# Side-chain substitutions at the interface between an antibody Fv and the FAD assembly factor SdhE

The target was the FAD assembly factor SdhE from Alphaproteobacteria, a small helical protein of a family that helps attach the FAD cofactor to succinate dehydrogenase. The sequence used may be one domain of it. The binder was an antibody Fv, made of a VH and a VL domain. Every structure and every outcome below was computed by a model, not measured at the bench, and whether any of these designs really binds is unknown.

Target sequence: MLNNLETRRKRLKFRAWRRGFREADLILGPFVDLHAQDFDAVQLDELEALLEFPDQDLYEWIVEKTVEPPEASGEILQQIRAFRDQVYMNLGEDHGG

Starting Fv, VH then VL: VH: EVQLVQSGAEVKKPGSSVKVSCKASGGSLSSLIVNWVRQAPGQGLEWMGGILAIYGTANYAQKFQGRVTITADESTSTAYMELSSLRSEDTAVYFCARLNFSGGGITMIWGQGTMVTVSS VL: QSVLTQPPSASGTPGLRVTISCSGSSSISSSLPINWYQHLPGTAPKLLIHSNNKRASGVPDRFSGSKSGTSASLAISGLQSEDEADYYCAAYLILQLRSVFGGGTKLTVL

Predicted structure:
């Protein structure tokens, strides 16, 4: 009955915030914090696999600068891109302080 | 449950500096975004700046650029805000807050506030 | 130069309903989630509503939020004297590491 879902979620949250550069962290960190608690084991498998790719490649797929390979394609990457749209909505506007 | 505990109240003279600390304790925090917000008497909430703790990179409100420095020490889960060249209008309560993404939405966890009084 | 605009004051009668508006400038996307805080000066703000319309834990259901386009609203039904406070709408600009607050609305209960 007991499984490691809580341990997996904690590890994913830690890793998502520490991708090695600011823009990836600010998309992946909040995304995983917001959604991973609601992911089932299959969705966690997919997210874990995504976070194993090199950070630069994963970021370029998230912002669609390059096309992801088939093994990175799927529902979780599409959800990350939907969240990216929220994050990036604020970049082209006047940000007076 | 995560709590942010700030350093105690300070009384400062004009022209000096103040450094306020903000330590996170309890619970598990994944968010690394810390904001500093102040409220002067009779005024609204005013964002001063934010930091992404892992990189030490900060963004400051234009009003405070050049006078404010925000830093973080992830190993102690502590953020700092230093405001220099203090004036009487800097008298305010200074809050730290962490952006929180748990619980299905984007929220803040607030420190208790630190009163800084600037008087001659 | 606030990007979230609130009326500076509002008033309501005990037992009745009051609403407080928050409108974004053209600089704020209609997709930005709006939060609402109840605030007594000198203390930490208390979260009432997050994600436009979701009540925070422990907040009575007489508090509700809504959003249409760049305009958001906080409603308080069954108004009570202890609801007398300042109310702030807020949004978060994640890439800018920035919280954005409205100017605040002082609610008086008459």

Residues are numbered sequentially along each chain as shown, not by an antibody numbering scheme.

## The target site and the starting contacts

The site combined helical and loop surfaces. The helices supplied the target's W17, R22, E23, D25, L26, I27, P30, D33, L34, A82, F83, D85 and Q86. Loops supplied R18 to F21 and V87 to L91. The surface was therefore mixed: greasy patches around W17, L26 and L34, acidic residues at D25, D33 and D85, arginines at R18 and R22, and a strand-like run of exposed backbone from V87 onward.

In the starting model, VH covered the W17 side. S31 and I33 of CDR-H1, L52 and Y55 of CDR-H2, and F101 of CDR-H3 all made contact there, and the framework residue E74 formed a salt bridge with the target's R18. VL lay over the loop from Q86 to M89 and reached L26 through CDR-L3.

## VH CDR-H2 and the VL CDR-L3 loop

The first candidate carried VH S30M + VH Y55V + VL Y92R. In the starting design, VH Y55 lay against the target's F21, R22 and D25, and its side chain hydrogen-bonded to D25 and to the backbone of F21. VH S30 and VL Y92 had no steady contact with the target. The combination was predicted to diminish binding severely, and the starting design remained the current lead. The model did not settle on a trustworthy placement, so no new contacts could be read. Valine cannot form the side-chain hydrogen bonds that tyrosine made, which may have contributed, but the three substitutions were not separated.

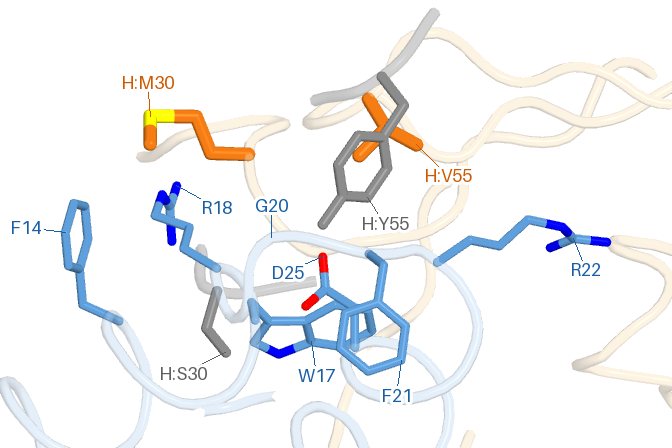
VH Y55V and S30M laid onto the earlier design's pose, near the target's W17, R18, F21, R22 and D25, with the old side chains gray, the new ones orange and the target's residues blue. The close-ups each come from a single predicted structure, whose polar contacts are dashed; the text follows the consensus of the predictions, so the two can differ.

The next candidate joined VL Y92S + VL L97Y, both in CDR-L3. VL L97 rested on the target's L26, while VL Y92 still had no steady partner. Predicted binding was essentially unchanged, and the current lead stayed in place. The new Y97 kept its contact with L26 and added a hydrogen bond to R22, but VH I33 lost its own contact with L26. The gain and the loss may have offset each other.

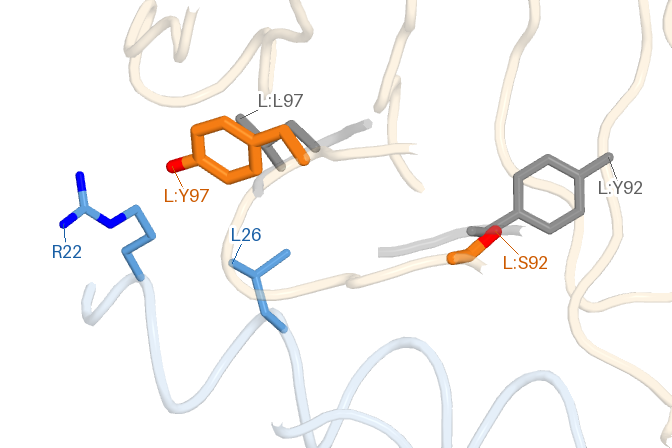
VL L97Y and Y92S, with the target's R22 and L26.

VH S31T + VL L93A came next. VH S31, in CDR-H1, packed against the target's W17, and VL L93, in CDR-L3, had no steady contact. This pair was predicted to boost binding and became the current lead. T31 stayed against W17, and A93 now sat against M89. The smaller alanine may have suited the space beside M89, although the threonine could equally have contributed.

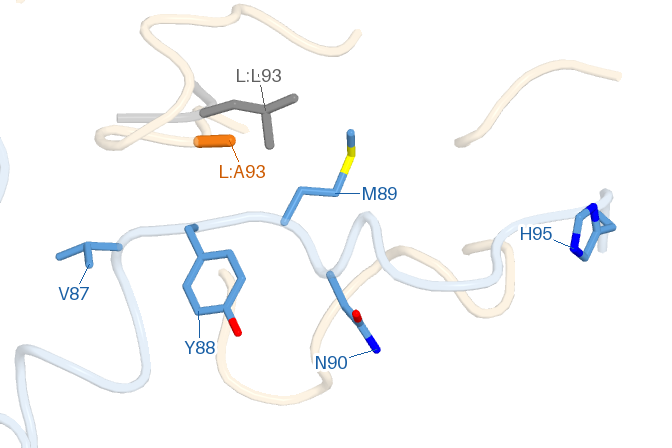
VL L93A, with the target's V87, Y88, M89, N90 and H95.

On that background, a candidate combined VL S31T + VL L95P. VL S31, in CDR-L1, packed on the target's D85. VL L95, in CDR-L3, touched L26, V87 and Y88, and its backbone hydrogen-bonded to R22 and to the backbone of V87. The pair was predicted to diminish binding by a large margin, so it was not carried forward. The whole pose shifted. P95 kept only V87 and Y88, T31 made no more than marginal contacts near D85, and VL P33 came away from Q86. Proline's backbone has less capacity for hydrogen bonding than leucine's, which probably explains the lost backbone bonds, though not necessarily the entire drop.

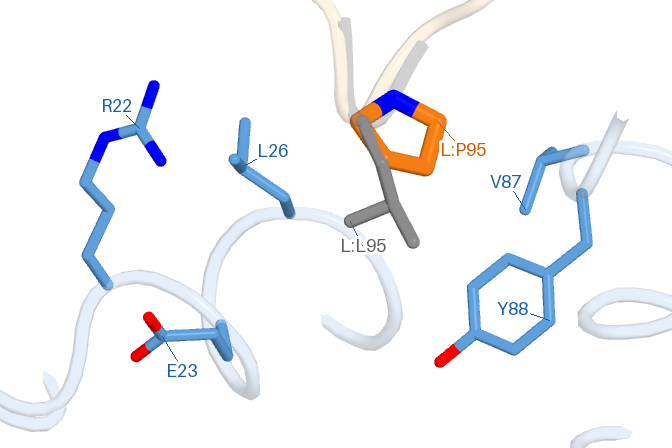
VL L95P, with the target's R22, E23, L26, V87 and Y88.

## The VL surface over M89 and N90, with VH L52

The following candidate carried VL P33N + VL R98Y. VL P33, in CDR-L1, packed on the target's Q86, and VL R98, in CDR-L3, packed on M89. The candidate was predicted to boost binding and replaced the current lead. Y98 lay against both M89 and L91, whereas N33 only grazed Q86. VH T57 gained R22, and VH I106 gained L34 and F83. On the other side of the ledger, VL I94 lost L26 and VL L95 lost its backbone hydrogen bond to R22. Tyrosine's uncharged aromatic ring may suit M89 and L91 better than arginine's charge, but the contribution of P33N was not isolated.

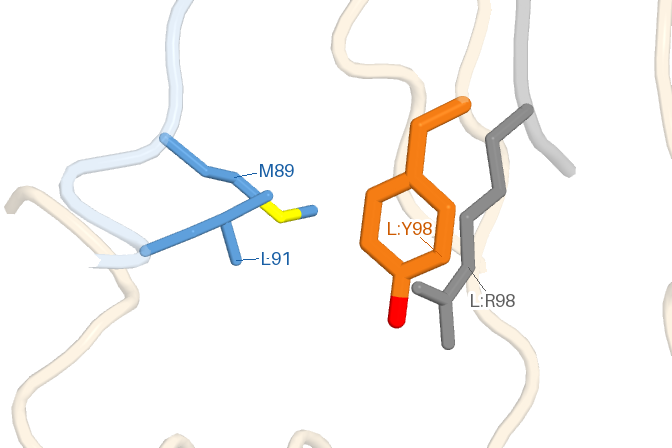
VL R98Y, with the target's M89 and L91.

VH L52I + VL S27G + VL I28R were then tried together. VH L52 packed on the target's L26. In CDR-L1, VL S27 bonded to the backbone of N90 through both its own backbone and its side chain, and VL I28 packed on M89. Predicted binding fell heavily, and the current lead was retained. I52 still reached L26, but G27 had no steady contact, and R28 lay against N90 instead of M89. Glycine has no side chain with which to replace serine's hydrogen bond, so the damage plausibly lay at least partly in CDR-L1.

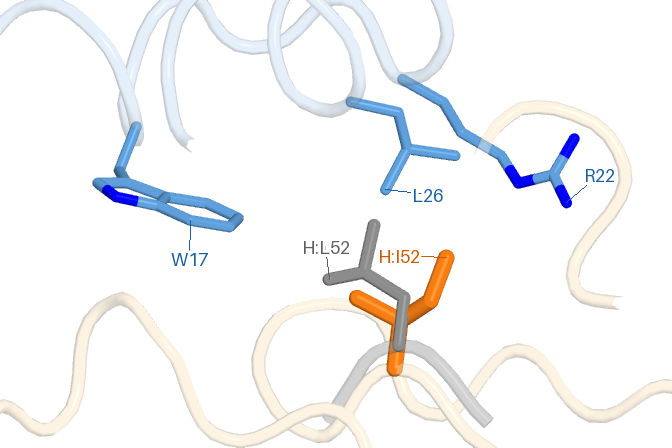
VH L52I, with the target's W17, R22 and L26.

Another triple followed: VH T31S + VL A93L + VL Y98R. The residues being replaced touched the target's W17 (VH T31), M89 (VL A93), and M89 with L91 (VL Y98). The result was a predicted loss of binding, and the current lead stood. S31 and L93 kept their predecessors' partners, but R98 left M89 and only skimmed L91. VL I94 gained L26 and P30 while losing its backbone hydrogen bond to V87. VL L95 also lost E23, and VH T57 lost R22. Arginine's charge may fit poorly beside M89, but the other two substitutions could have played a part.

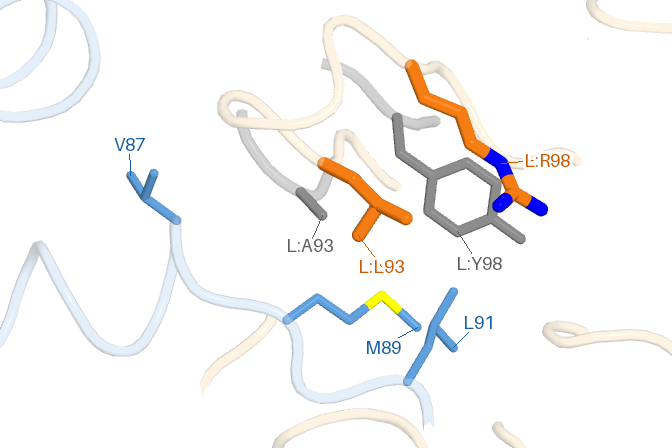
VL Y98R and A93L, with the target's V87, M89 and L91.

Two larger aromatic residues came in with VL L32F + VL Q96W. VL L32, in CDR-L1, packed on the target's M89. VL Q96, in CDR-L3, packed on Y88, and its side chain hydrogen-bonded to the backbone of M89. The model predicted almost no difference in binding, so the current lead was kept. F32 spread over Q86, V87, Y88 and M89, and W96 covered Y88, M89 and L91. VL V3 also reached M89. However, the hydrogen bond from Q96 was gone, VL L95 lost I27 and its backbone bond with V87, and VH I106 lost L34. Added aromatic surface may simply have balanced the lost contacts.

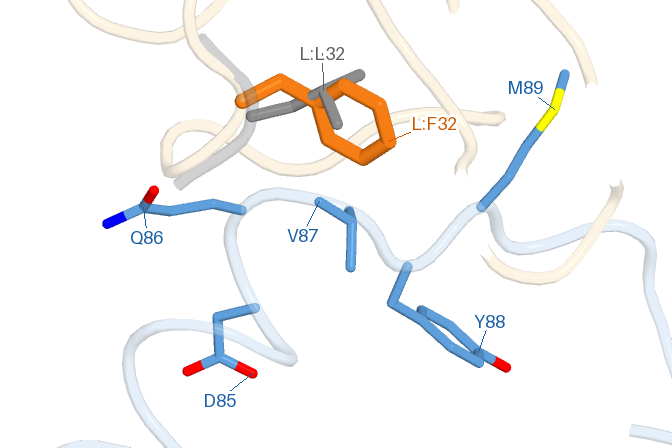
VL L32F, with the target's D85, Q86, V87, Y88 and M89.

## The CDR-H3 phenylalanine and the VL edge at D85

A new candidate paired VH F101W + VL S27I. VH F101, in CDR-H3, sat among the target's W17, P30, D33 and L34, and VL S27 held the backbone of N90 as before. Binding was predicted to diminish drastically, and the current lead did not change. W101 kept W17, P30 and D33 and gained a hydrogen bond to D33, but it lost L34. I27 made only weak approaches to M89 and L91, and VH I33 lost W17. Isoleucine's side chain cannot hydrogen-bond, so the loss of serine's polar contacts probably mattered. The effect of the tryptophan remains unresolved.

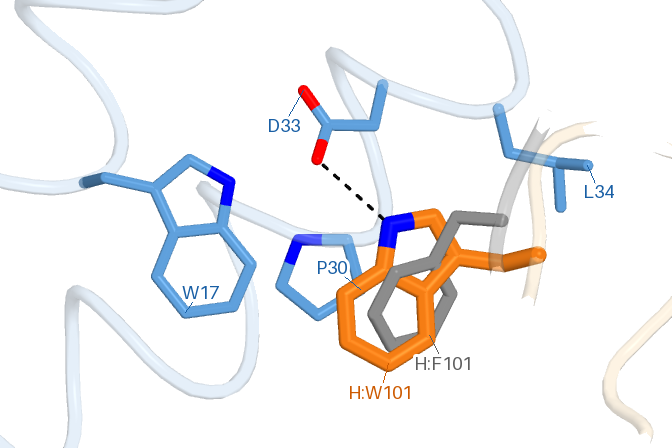
VH F101W, with the target's W17, P30, D33 and L34.

VH A53P + VL S31R + VL L32V formed the next candidate. VH A53, in CDR-H2, had no steady contact, VL S31 packed on the target's D85, and VL L32 packed on M89. The trio was predicted to boost binding and became the current lead. R31 stayed on D85 and added a salt bridge to it. V32 made only faint contacts around D85, Q86, Y88 and M89, and P53 still touched nothing steadily. VH I33 regained L26 and VH Y55 packed on F21, while VH T57 lost R22. The pairing of opposite charges at D85 is the most visible likely benefit, though the other two substitutions cannot be excluded.

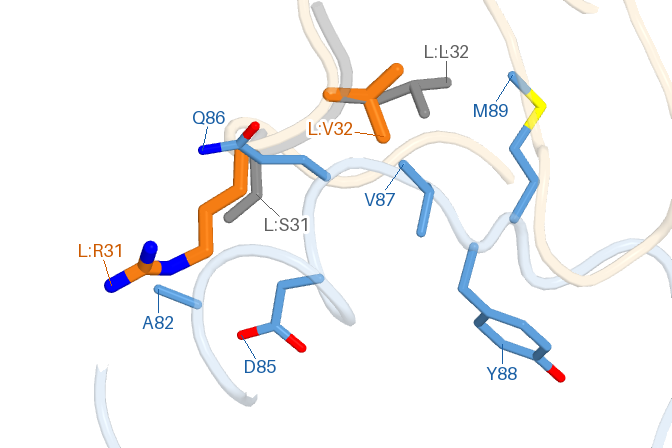
VL L32V and S31R, with the target's D85, Q86, V87, Y88 and M89.

VL A93L + VL Q96S were tested on this new background. VL A93 packed on the target's M89, and VL Q96 combined packing on Y88 with its side-chain hydrogen bond to the backbone of M89. The pair was predicted to diminish binding, leaving the current lead in place. L93 still met M89, but S96 had no steady contact. Further away, VH I54 lost R18, and both VL S27 and VL Y98 lost L91. Serine is shorter than glutamine and may not have reached the same partners, although A93L was present too.

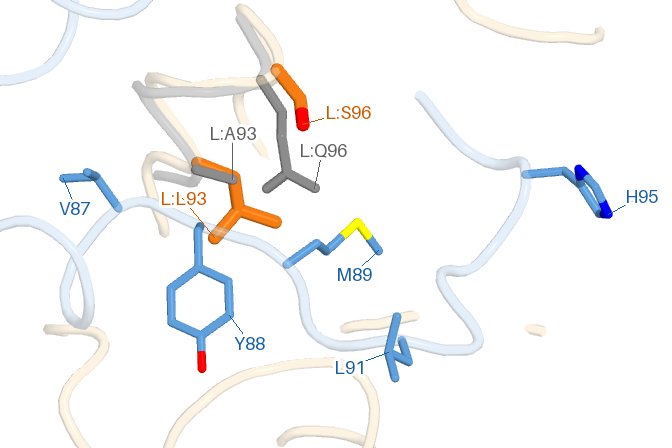
VL Q96S and A93L, with the target's V87, Y88, M89, L91 and H95.

The next pair was VH L52M + VL R31L. VH L52 packed on the target's W17 and L26, and VL R31 both packed on D85 and formed the salt bridge with it. Predicted binding declined, and the substitutions were not kept. M52 held W17 and L26 and added D25, and VH T57 gained R22. L31 still packed on D85, but without a salt bridge. Leucine carries no charge to pair with the aspartate, a plausible cause of the decline, though L52M was not tested alone.

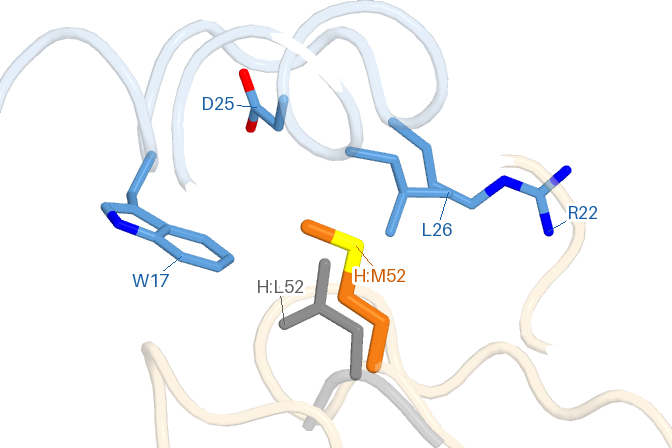
VH L52M, with the target's W17, R22, D25 and L26.

## CDR-H2 again, and the outer positions of VL

VH Y55H + VH G105V brought the CDR-H2 tyrosine back into play. VH Y55 now packed on the target's G20, F21, R22 and D25, and its side chain hydrogen-bonded to D25 and to the backbones of G20 and F21. VH G105, in CDR-H3, came only marginally near L34. The outcome was a predicted tie, and the current lead was retained. H55 kept R22, D25 and the hydrogen bond to D25, but lost G20 and F21. V105 was no closer to L34 than glycine had been. VH W47 and VL Y98 gained G96, while VH I106 lost F83. Histidine's ability to keep the polar link to D25 may have softened the change.

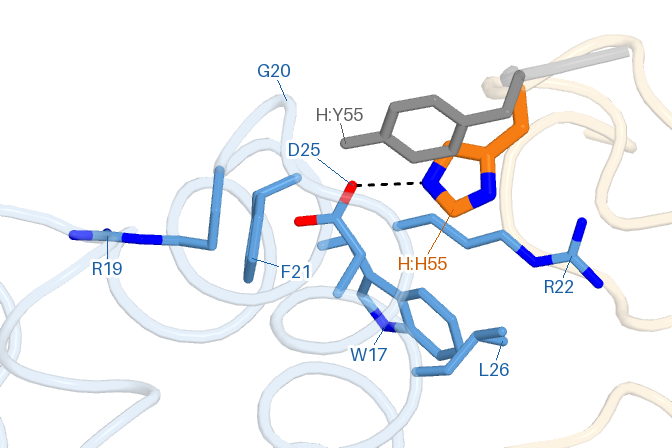
VH Y55H, with the target's G20, F21, R22, D25 and L26.

In VL S29L + VL Y92M, neither original residue was a strong contact: VL S29 came slightly near the target's D85, and VL Y92 made glancing approaches to Q86, V87 and M89. Even so, the pair was predicted to diminish binding greatly, and it was set aside. L29 had no steady contact, and M92 approached the same residues as weakly as before. VL V3, V32 and A93 gained L91, M89 and Y88, respectively. Against that, VH I33 lost W17, VH Y55 lost its hydrogen bond to the backbone of G20, and VL S27 lost its backbone bond with N90. The local contacts do not explain so large a drop.

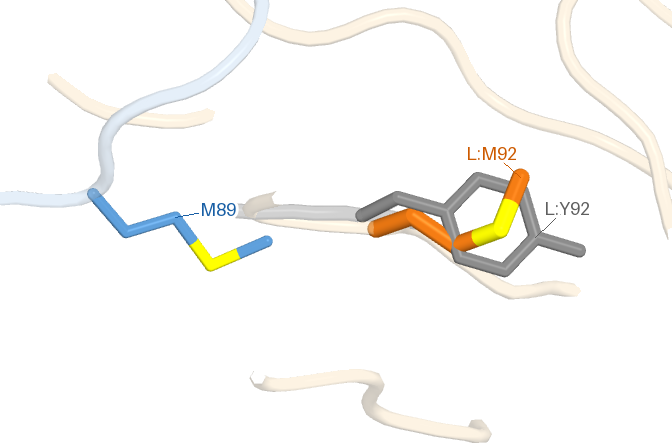
VL Y92M, with the target's M89.

VH V34I + VH I54L + VL Y98R followed. VH V34 had no steady contact, VH I54 packed on the target's R18, and VL Y98 packed on M89 and L91. Predicted binding was much the same, and the current lead held. I34 remained without a partner, L54 stayed on R18, and R98 kept L91 but not M89. VH S30 gained a hydrogen bond to R18, VL S27 one to the backbone of N90, and VL L95 a contact with L26. VH I33 lost L26, and VH Y55 lost G20. These scattered gains may have compensated for the losses.

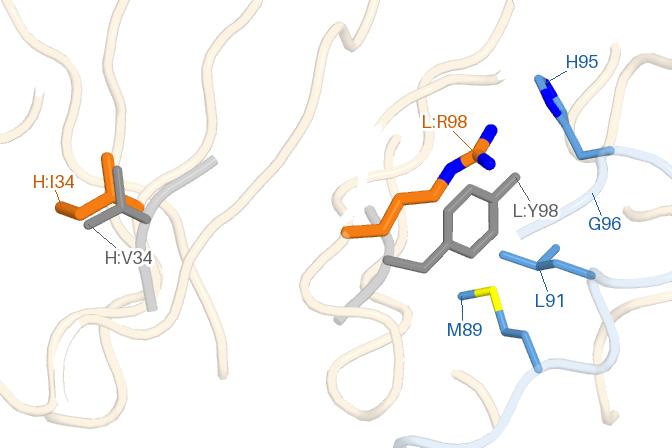
VL Y98R and VH V34I, with the target's M89, L91, H95 and G96.

VH L52F + VH Y55D changed two CDR-H2 residues at once. VH L52 packed on the target's W17 and L26, and VH Y55 held its network around G20, F21, R22 and D25. The pair was predicted to leave binding roughly where it was, so the current lead was not replaced. F52 covered W17, R22, D25 and L26, and D55 formed a salt bridge with R22. VH S30 gained a hydrogen bond to R18, VH I54 gained W17, and VH T57 gained R22. The larger aromatic surface and the new charge pair may have made up for the lost tyrosine.

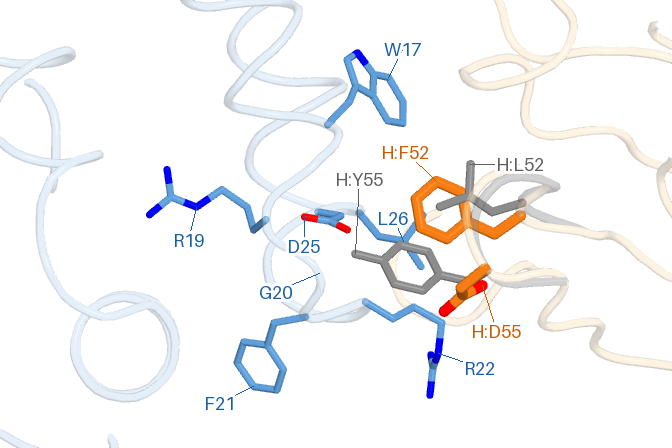
VH Y55D and L52F, with the target's W17, F21, R22, D25 and L26.

## The final design

The best design overall was the one that introduced VH A53P + VL S31R + VL L32V. It also carried the earlier VH S31T, VL L93A, VL P33N and VL R98Y. It was predicted to bind far better than the starting design, with a confidently modelled interface.

Final Fv, VH then VL: VH: EVQLVQSGAEVKKPGSSVKVSCKASGGSLSTLIVNWVRQAPGQGLEWMGGILPIYGTANYAQKFQGRVTITADESTSTAYMELSSLRSEDTAVYFCARLNFSGGGITMIWGQGTMVTVSS VL: QSVLTQPPSASGTPGLRVTISCSGSSSISSRVNINWYQHLPGTAPKLLIHSNNKRASGVPDRFSGSKSGTSASLAISGLQSEDEADYYCAAYAILQLYSVFGGGTKLTVL

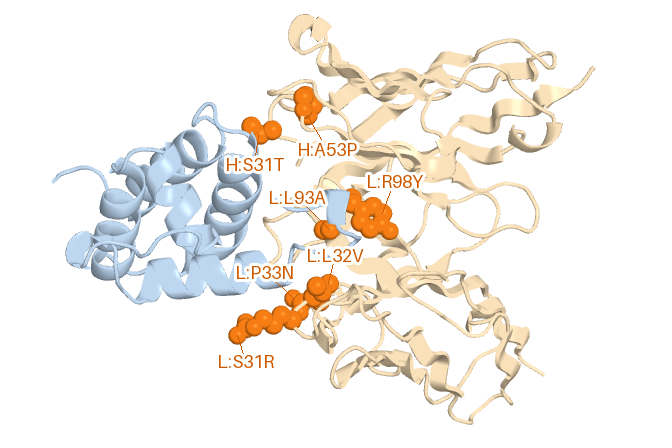
The whole final complex, with the target pale blue, the binder pale orange and the side chains that differ from the start shown as orange spheres.

## What this target wants from a binder

On the VH side, the predictions favor apolar side chains over the target's W17, L26 and L34, supplied by I33, L52, F101 and I106. At position 52, leucine or phenylalanine looked acceptable, while isoleucine and methionine appeared only in weaker combinations. At position 55, a side chain that can engage D25 or R22 seems useful: tyrosine, histidine and aspartate all appeared in designs of similar predicted strength, whereas valine appeared in a much weaker one.

On the VL side, the predictions favor a positive charge at position 31 to meet D85, and serine at position 27 to hold the backbone of N90. L95 is best left as a residue whose backbone can bond freely with V87, which argues against proline. Position 96 appears to need reach, since glutamine and tryptophan both fared better than serine. Small alanine at position 93 is favored over leucine. Tyrosine at position 98 is a reasonable choice beside M89 and L91, but arginine there was once part of a predicted tie, so that preference is weak.

The main things to avoid are losing the polar hold on N90, removing the charge facing D85, and assuming that a residue with few contacts is free to change, as VL S29L + VL Y92M showed. Because the substitutions were tested in groups, these remain tendencies in the predictions, not proven rules for single residues.